Designing an antibody Fv against a DUF1311 domain-containing protein

The target is a bacterial protein containing a DUF1311 domain. Its binding site lies on helices bearing both charged and hydrophobic side chains.

Target sequence: MAIFSCLSLFGQSVSKHPIDVELDRCLQDSSGQSTAGMRECTYAAMDAWDDAMNKTYVELMMALSPASQDSLRQAQRAWLVFRDSQFALNDQVYMNDLNGTMYHVMASYANMDVVKRRAEELRNMMEIVKLK

Starting antibody Fv: VH: QVQLVQSGAEVKKPGSSVKVSCKASGGYRYRYRASWVRQAPGQGLEWMGGINTRRGTANYAQKFQGRVTITADESTSTAYMELSSLRSEDTAVYYCARISGEGILLDLHVWGKGTTVTVSS VL: QSVLTQPPSVSAAPGQKVTISCSGSSSILGYKIVSWYQQLPGTAPKLLIYDNIERPSGIPDRFSGSKSGTSATLGITGLQTGDEADYYCGTGDVENPNYYVFGGGTKLTVL

The two are predicted to dock like this:
């Protein structure tokens, strides 16, 4: 019986990632809860997810065969192109096509989420690789 | 495009301090990590320290620990390096450098053109 | 961590190939990712190779990188007089992402 499977069944016991915990604390600590403060909290979280993604990339490169390393490198380069294009789309829609400073906060969150999802994807692969 | 503009050349006396600035402009990509690198005449590149400009967290090469302070002001997109207790051996060109969108890791992709600091009596 | 060691100088004639090595003092270098920088006389360094083998946009394919074990290698083919420069390897520390280290540098002379 996998411990992970039991925890998933109860849902309520799934702990947040430390980066998500810190984001929540930052958003609560932003006095006045200004949109500028929300954007800075979100960008700090994005920086942390970028650090996590890069650390996992190096771990994978150390663990993978040469052929798999080449595939990972190609995938990460393609993802960087996607990331930049998605950032441009998010910024254009949320900061130029829509009116209001709250949409600028939504842009920062959308951009952070692009990086967070990639960090999670690489972490998931690394955890599988560790089991072999 | 990210560009790094550094403050101008400085002439300093031994025992004094120097503070060099590095302003980032252009682009909407990651701009949160900055490094300071120096090069004495005829010598190689020497990493001095770096900073996460969003969090203000700095790390220093052991050689400079206690003499260097690296700070950042996010409102002006500017990083600073201050070197104290200057000696003639600190005469060098001081570069700032940053990660860019093409960098997967901690690559120093974008460089300022350097600030010459001369320490003489 | 490890000091990155490069030969102090190398030379070759125009049109020839040259390699520049970068090695660590420990076997842990086999687990690090290496970048290469070119510094033309009187200019700031420029990123030439990252992720052991990748060229940024605008770097011609006669510059190549490789890594095997505890050694990384920069290769330059079709040497031109304009390639005369100092070359540095470098590596970051993902556990301390604000940390970086350079090799001692290699002066390339094109005879």
């Amino acid at each position: 019986m996998a411990i992970f499977s039991c925890l998933s069944l109860f849902g309520q016991s799934v702990s947040k990632h430390p980066i998500d915990v810190e984001l929540d604390r930052c958003l609560q600590d932003s006095s006045g809860q200004s949109t500028a403060g929300m954007r800075e909290c979100t960008y700090a979280a994005m920086d942390a997810w970028d650090d996590a993604m890069n650390k996992t990339y190096v771990e994978l490169m150390m663990a993978l065969s040469p052929a798999s390393q080449d595939s990972l490198r190609q995938a990460q380069r393609a993802w960087l192109v996607f990331r930049d294009s998605q950032f441009a789309l998010n910024d254009q829609v949320y900061m130029n096509d829509l009116n209001g400073t709250m949409y600028h906060v939504m842009a920062s969150y959308a951009n952070m989420d692009v990086v967070k999802r990639r960090a999670e994807e690489l972490r998931n692969m690394m955890e599988i690789v560790k089991l072999k | 495009q990210v560009q790094l503009v550094q403050s101008g050349a400085e002439v300093k006396k031994p025992g004094s301090s120097v503070k060099v600035s590095c302003k980032a402009s252009g682009g909407y990509r990651y701009r949160y990590r900055a490094s300071w690198v120096r090069q004495a005449p005829g010598q190689g590149l020497e990493w001095m320290g770096g900073i996460n400009t969003r969090r203000g967290t700095a790390n220093y090469a052991q050689k400079f620990q206690g003499r260097v302070t690296i700070t950042a002001d996010e409102s002006t997109s500017t990083a600073y390096m201050e070197l104290s207790s200057l000696r003639s051996e600190d005469t060098a060109v001081y570069y700032c450098a940053r990660i860019s969108g093409e960098g997967i890791l901690l690559d120093l992709h974008v460089w300022g053109k350097g600030t010459t600091v001369t320490v003489s009596s | 961590q490890s000091v990155l060691t490069q030969p102090p100088s190398v030379s070759a004639a125009p049109g020839q190939k040259v390699t520049i090595s970068c090695s660590g003092s420990s076997s842990i270098l086999g687990y690090k990712i290496v970048s290469w920088y070119q510094q033309l006389p009187g200019t700031a360094p420029k990123l030439l190779i990252y992720d052991n083998i990748e060229r940024p946009s605008g770097i011609p394919d006669r510059f190549s990188g490789s890594k095997s074990g505890t050694s990384a290698t920069l290769g330059i083919t079709g040497l031109q007089t304009g390639d005369e420069a100092d070359y540095y390897c470098g590596t970051g520390d993902v556990e301390n992402p604000n940390y970086y280290v350079f090799g001692g540098g290699t002066k390339l002379t094109v005879l």

Numbering runs sequentially along each chain. Every structure and outcome here comes from computation rather than measurement. Each variant is built from, and compared with, the best design so far.

1. Once heavy-chain Gly101→Ser + Glu102→Pro is introduced, the predicted interaction weakens. Both original residues graze target Leu80, and the glycine also brushes target Arg83. The variant has no reliable pose, so any explanation is tentative, but proline may restrict the loop's shape. The starting design stays.

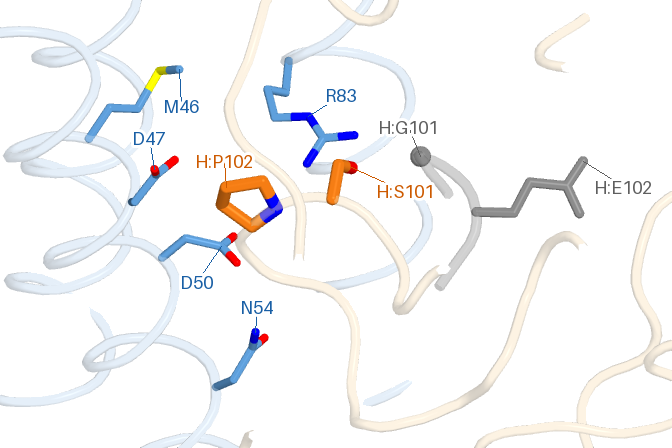
Heavy-chain Gly101→Ser + Glu102→Pro laid onto the earlier pose near target Asp50, Asn54 and Arg83, with old side chains gray, new ones orange and target residues blue. The close-ups each come from a single predicted structure, whose polar contacts are dashed; only those that persist from model to model count as bonds in the text.

2. Next comes heavy-chain Tyr30→Phe + Leu106→Tyr, and the prediction is enhanced binding. Phe30 keeps the tyrosine's packing against target Met46, Asp50, Arg83 and Phe87. Leu106 has no stable contact, whereas Tyr106 hydrogen-bonds to target Asp51 and Asn54. These bonds plausibly help, though neither swap is tested alone. Both are carried forward.

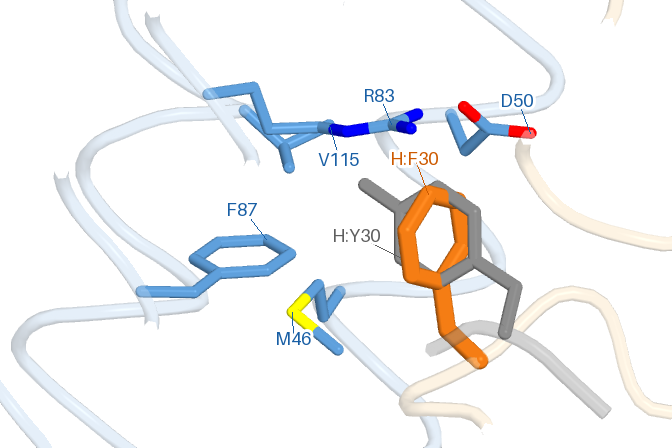
Heavy-chain Tyr30→Phe beside target Met46, Asp50, Arg83 and Phe87.

3. When light-chain Tyr31→Leu + Val94→Lys is introduced, predicted binding declines sharply. Tyr31 rests on target Met61 and Met62, and Val94 on target Asn54, Lys55 and Val58. The variant cannot be placed confidently. Leucine may cover the methionines poorly, or the new lysine may repel target Lys55. The pair is dropped.

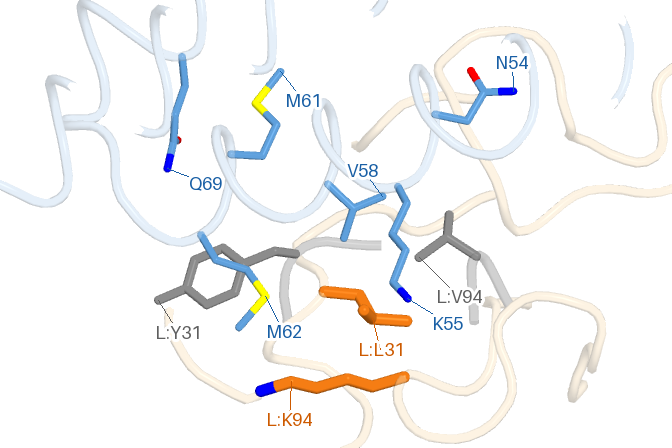
Light-chain Tyr31→Leu + Val94→Lys near target Lys55, Val58, Met61 and Met62.

4. In the presence of heavy-chain Gly101→Tyr + Glu102→Tyr, modelled binding appears greatly diminished. The original residues hydrogen-bond through their backbones to target Arg83 and Arg77, respectively. No dependable pose emerges, perhaps because bulky rings crowd a loop that runs close to the target. Neither swap is kept.

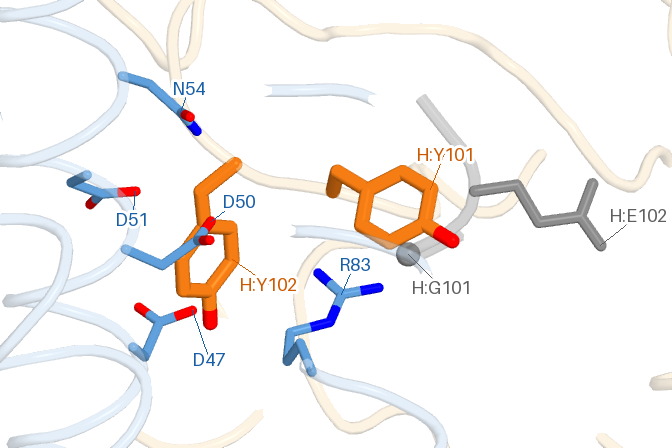
Heavy-chain Gly101→Tyr + Glu102→Tyr laid onto the earlier pose near target Asp50, Asn54 and Arg83.

5. Once heavy-chain Tyr32→Asn + light-chain Lys32→Arg + light-chain Ile33→Leu is introduced, the predicted interaction strengthens. Asn32 gives up the tyrosine's faint contact with target Tyr43 and Asp47, and light-chain position 32 still has no steady partner. Leu33 brushes target Arg73 as well as Tyr57. These small changes do not explain the gain. All three swaps are carried forward.

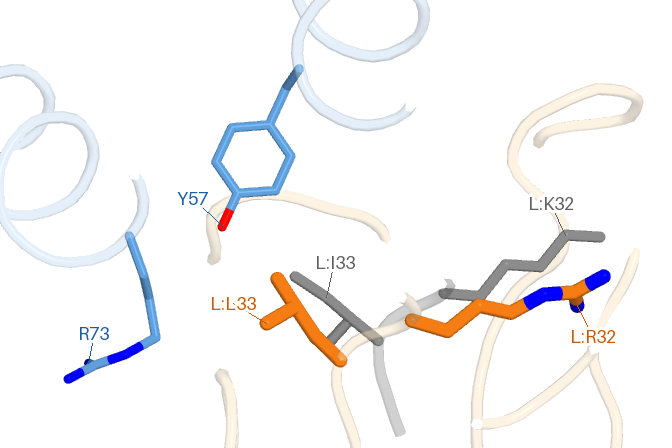
Light-chain Lys32→Arg + Ile33→Leu near target Tyr57 and Arg73.

6. For heavy-chain Arg33→Phe + Tyr106→Phe, the prediction is much reduced binding. Arg33 forms salt bridges with target Asp47 and Asp51, while Tyr106 hydrogen-bonds to target Asp51 and Asn54. Phenylalanine offers neither charge nor hydroxyl, which probably leaves this polar patch poorly matched, although the variant's pose is uncertain. It is discarded.

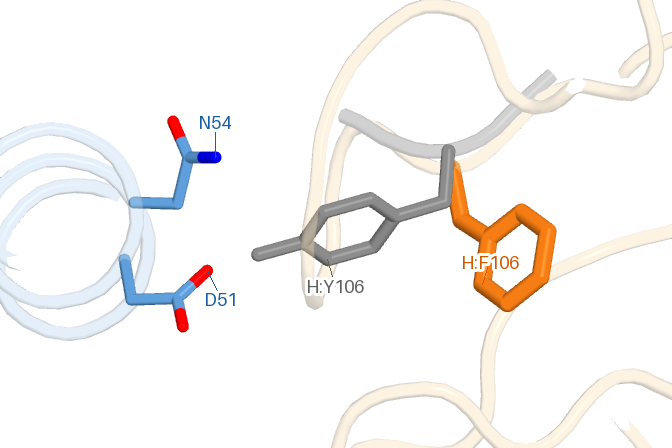
Heavy-chain Tyr106→Phe laid onto the earlier pose beside target Asp51 and Asn54.

7. When heavy-chain Arg29→Lys + heavy-chain Arg54→Asn + light-chain Glu54→Gly is introduced, predicted binding declines. The original residues form salt bridges with target Asp91, Glu40 and Arg77, respectively. All are lost, and among the replacements only the asparagine holds a contact, against target Asp47. Poorer charge pairing is a likely cause, and the swaps are dropped.

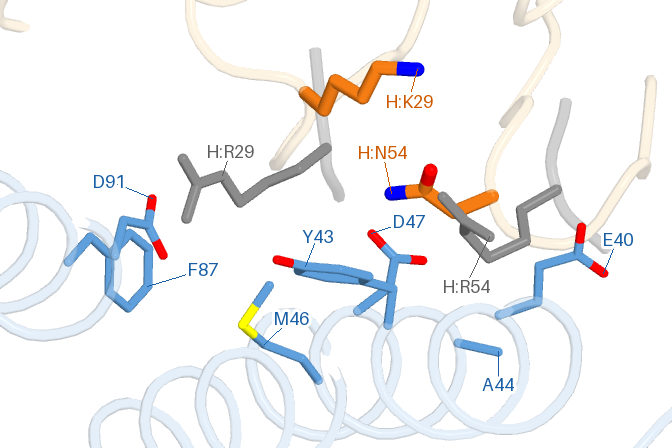
Heavy-chain Arg29→Lys + Arg54→Asn near target Glu40, Tyr43, Asp47 and Asp91.

8. In the presence of heavy-chain Gly103→Leu + Asp107→Pro, modelled binding appears enhanced. Leu103 only skims target Leu80, much as glycine does, and position 107 has no steady contact before or after. Elsewhere, light-chain Leu33 now packs against target Met62, and light-chain Asp51 hydrogen-bonds to target Tyr57. The swaps may act indirectly, by stiffening their loop. Both are carried forward.

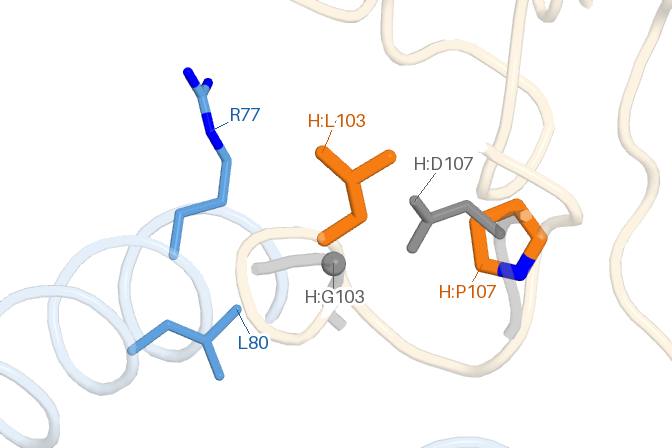
Heavy-chain Gly103→Leu + Asp107→Pro near target Arg77 and Leu80.

9. Once heavy-chain Tyr28→Trp + heavy-chain Arg33→Gln + light-chain Ile53→Glu is introduced, the predicted interaction weakens. Trp28 loses the tyrosine's packing on target Phe87, and neutral Gln33 cannot keep the salt bridge to target Asp51. Glu53 gains a bridge to target Arg73 but sits near the like-charged target Asp70, which may offset the benefit. The variant is set aside.

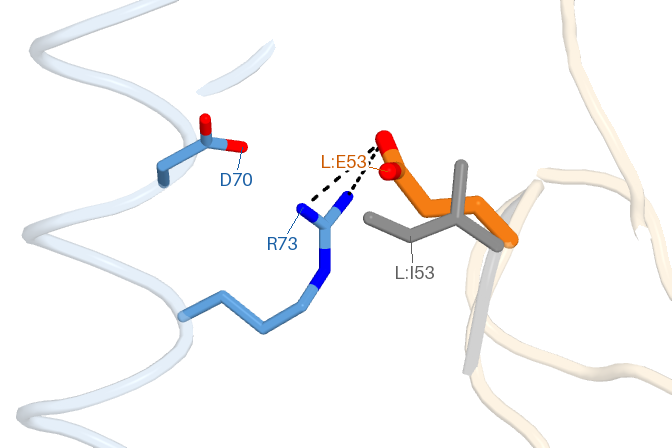
Light-chain Ile53→Glu beside target Asp70 and Arg73.

10. Turning to heavy-chain Arg33→Lys + Glu102→Gln, the prediction is reduced binding. Lys33 keeps the salt bridge to target Asp51 and adds one to target Asp47, while Gln102 remains peripheral. Heavy-chain Arg31 loses its hydrogen bond to target Asn54, but the contacts do not clearly account for the decline. Neither swap is kept.

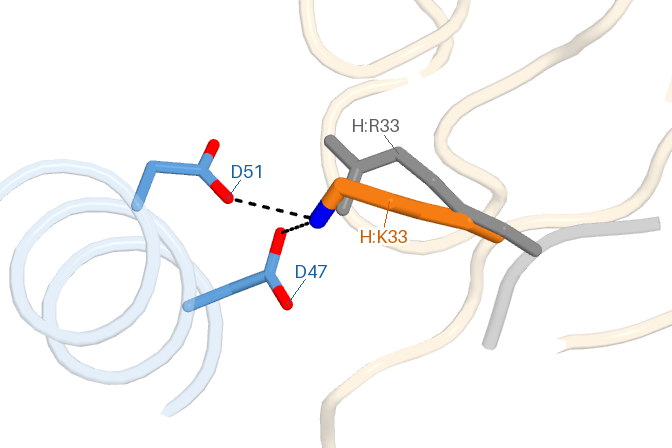
Heavy-chain Arg33→Lys beside target Asp47 and Asp51.

11. When heavy-chain Phe30→Ile + Glu102→Ser is introduced, predicted binding holds roughly steady. Ile30 still packs on target Met46 and Asp50 but trades target Arg83 and Phe87 for Val115. Heavy-chain Arg29 now covers target Phe87, possibly compensating. Ser102, like the glutamate, touches the target only lightly. The best design so far is unchanged.

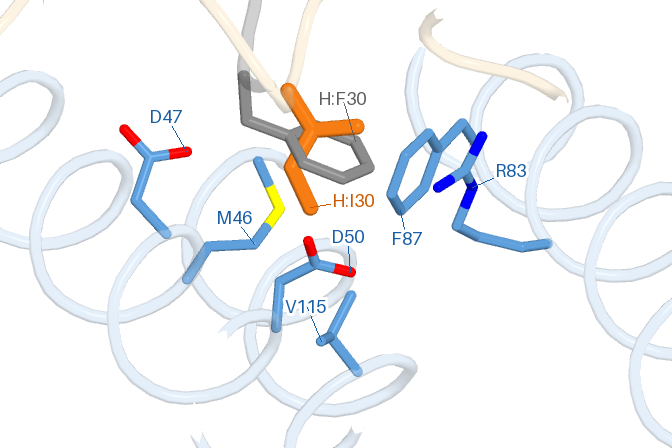
Heavy-chain Phe30→Ile among target Met46, Asp50, Arg83, Phe87 and Val115.

12. In the presence of heavy-chain Phe30→Ile + light-chain Glu95→Asp, modelled binding appears essentially unaffected. Ile30 repacks as before. The shorter Asp95 loses packing against target Lys55 but retains the salt bridge, suggesting that either acid serves here. The swaps are not adopted.

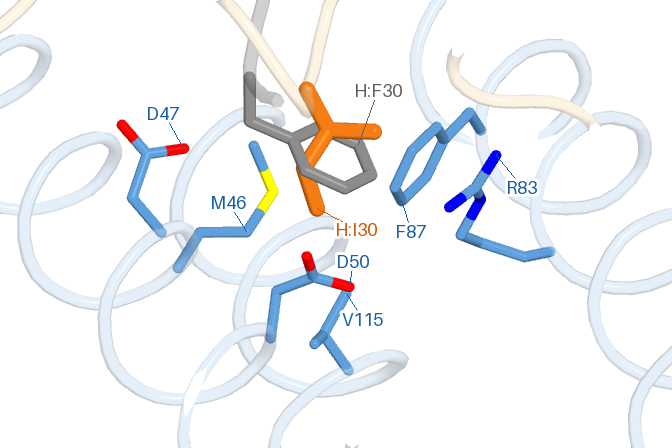
Heavy-chain Phe30→Ile with target Met46, Asp47, Asp50, Phe87 and Val115.

13. Once heavy-chain Tyr28→Thr + Gly101→Ala + Glu102→Ser is introduced, the predicted interaction persists largely unaltered. Thr28 gives up contact with target Phe87, so that packing seems dispensable. Ala101 preserves the backbone hydrogen bond to target Arg83, and Ser102 stays marginal. Small side chains can evidently fit this stretch, but the variant is not carried forward.

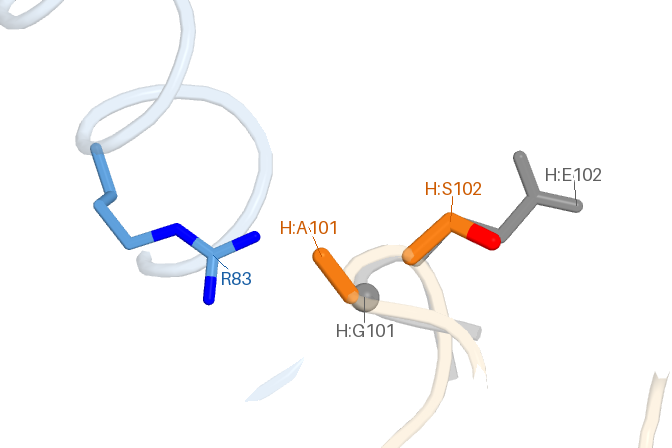
Heavy-chain Gly101→Ala + Glu102→Ser near target Arg83.

14. With heavy-chain Arg55→His + Leu103→Phe + Leu105→His, the prediction is reduced binding. His55 replaces a salt bridge to target Asp47 with packing on target Ala44, while Phe103 still just grazes target Leu80. His105 makes a backbone hydrogen bond to target Asn54 but loses leucine's packing there and on target Tyr57 and Val58. Lost charge and hydrophobic contact may both contribute. The swaps are dropped.

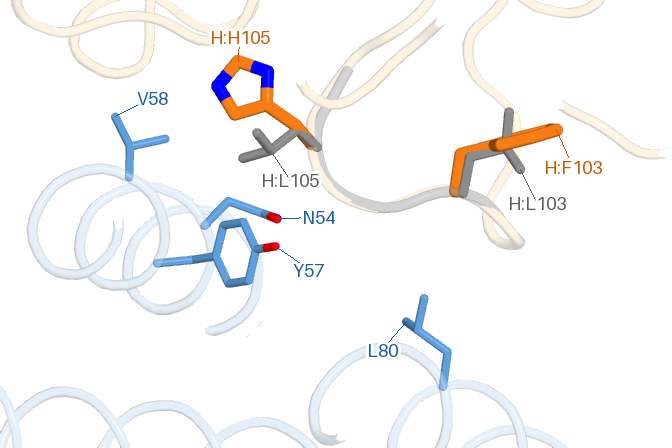
Heavy-chain Leu103→Phe + Leu105→His near target Asn54, Tyr57, Val58 and Leu80.

15. When heavy-chain Arg29→Ile + Phe30→Gly is introduced, predicted binding holds about steady. Arg29's salt bridge to target Asp91 and packing on target Tyr43 vanish, as does all of Phe30's packing. The contacts do not explain this tolerance, which suggests that neither side chain is essential. The variant is not adopted.

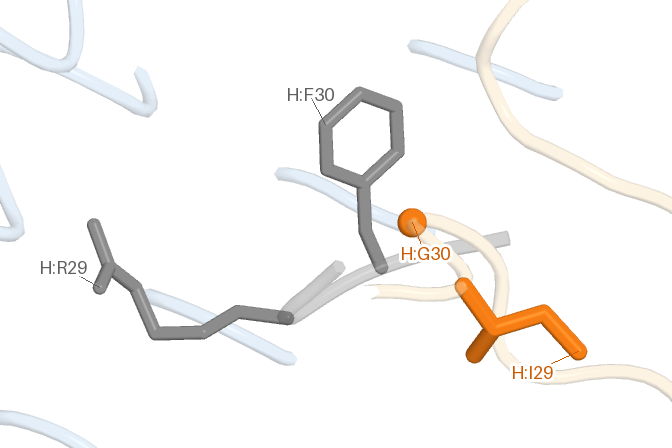
Heavy-chain Arg29→Ile + Phe30→Gly, with the old binder laid onto the new pose and no target residue close enough to draw.

The best design overall is variant 8, with a confidently modelled interface and far better predicted binding than the start. It carries heavy-chain Tyr30→Phe + Tyr32→Asn + Gly103→Leu + Leu106→Tyr + Asp107→Pro and light-chain Lys32→Arg + Ile33→Leu.

Final design: VH: QVQLVQSGAEVKKPGSSVKVSCKASGGYRFRNRASWVRQAPGQGLEWMGGINTRRGTANYAQKFQGRVTITADESTSTAYMELSSLRSEDTAVYYCARISGELILYPLHVWGKGTTVTVSS VL: QSVLTQPPSVSAAPGQKVTISCSGSSSILGYRLVSWYQQLPGTAPKLLIYDNIERPSGIPDRFSGSKSGTSATLGITGLQTGDEADYYCGTGDVENPNYYVFGGGTKLTVL

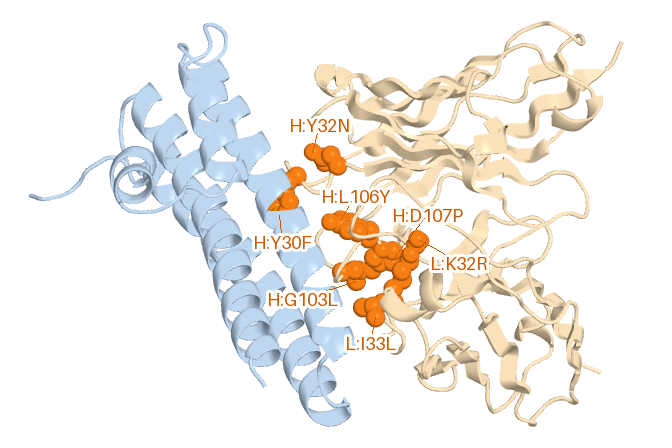
The whole final complex, with the target pale blue, the binder pale orange and side chains that differ from the start as orange spheres.

Because the swaps come in groups, preferences at single positions remain inferences. The predictions favor heavy-chain arginines at 33, 54 and 55, facing target Asp51, Glu40 and Asp47, with heavy-chain Tyr106 hydrogen-bonding to target Asp51 and Asn54. They favor light-chain acids at 51, 54 and 95 opposite target Arg73, Arg77 and Lys55. Hydrophobic heavy-chain Ile104 and Leu105 and light-chain Leu33 and Val94 cover the patch around target Tyr57, Val58, Met61 and Met62. Heavy-chain positions 28 to 30 appear comparatively forgiving.

The predictions disfavor replacing heavy-chain Arg33, even with lysine, and putting bulky rings or proline into the heavy-chain 101–102 stretch. They also weigh against polar replacements on the hydrophobic patch and like charges beside target Lys55 or Asp70.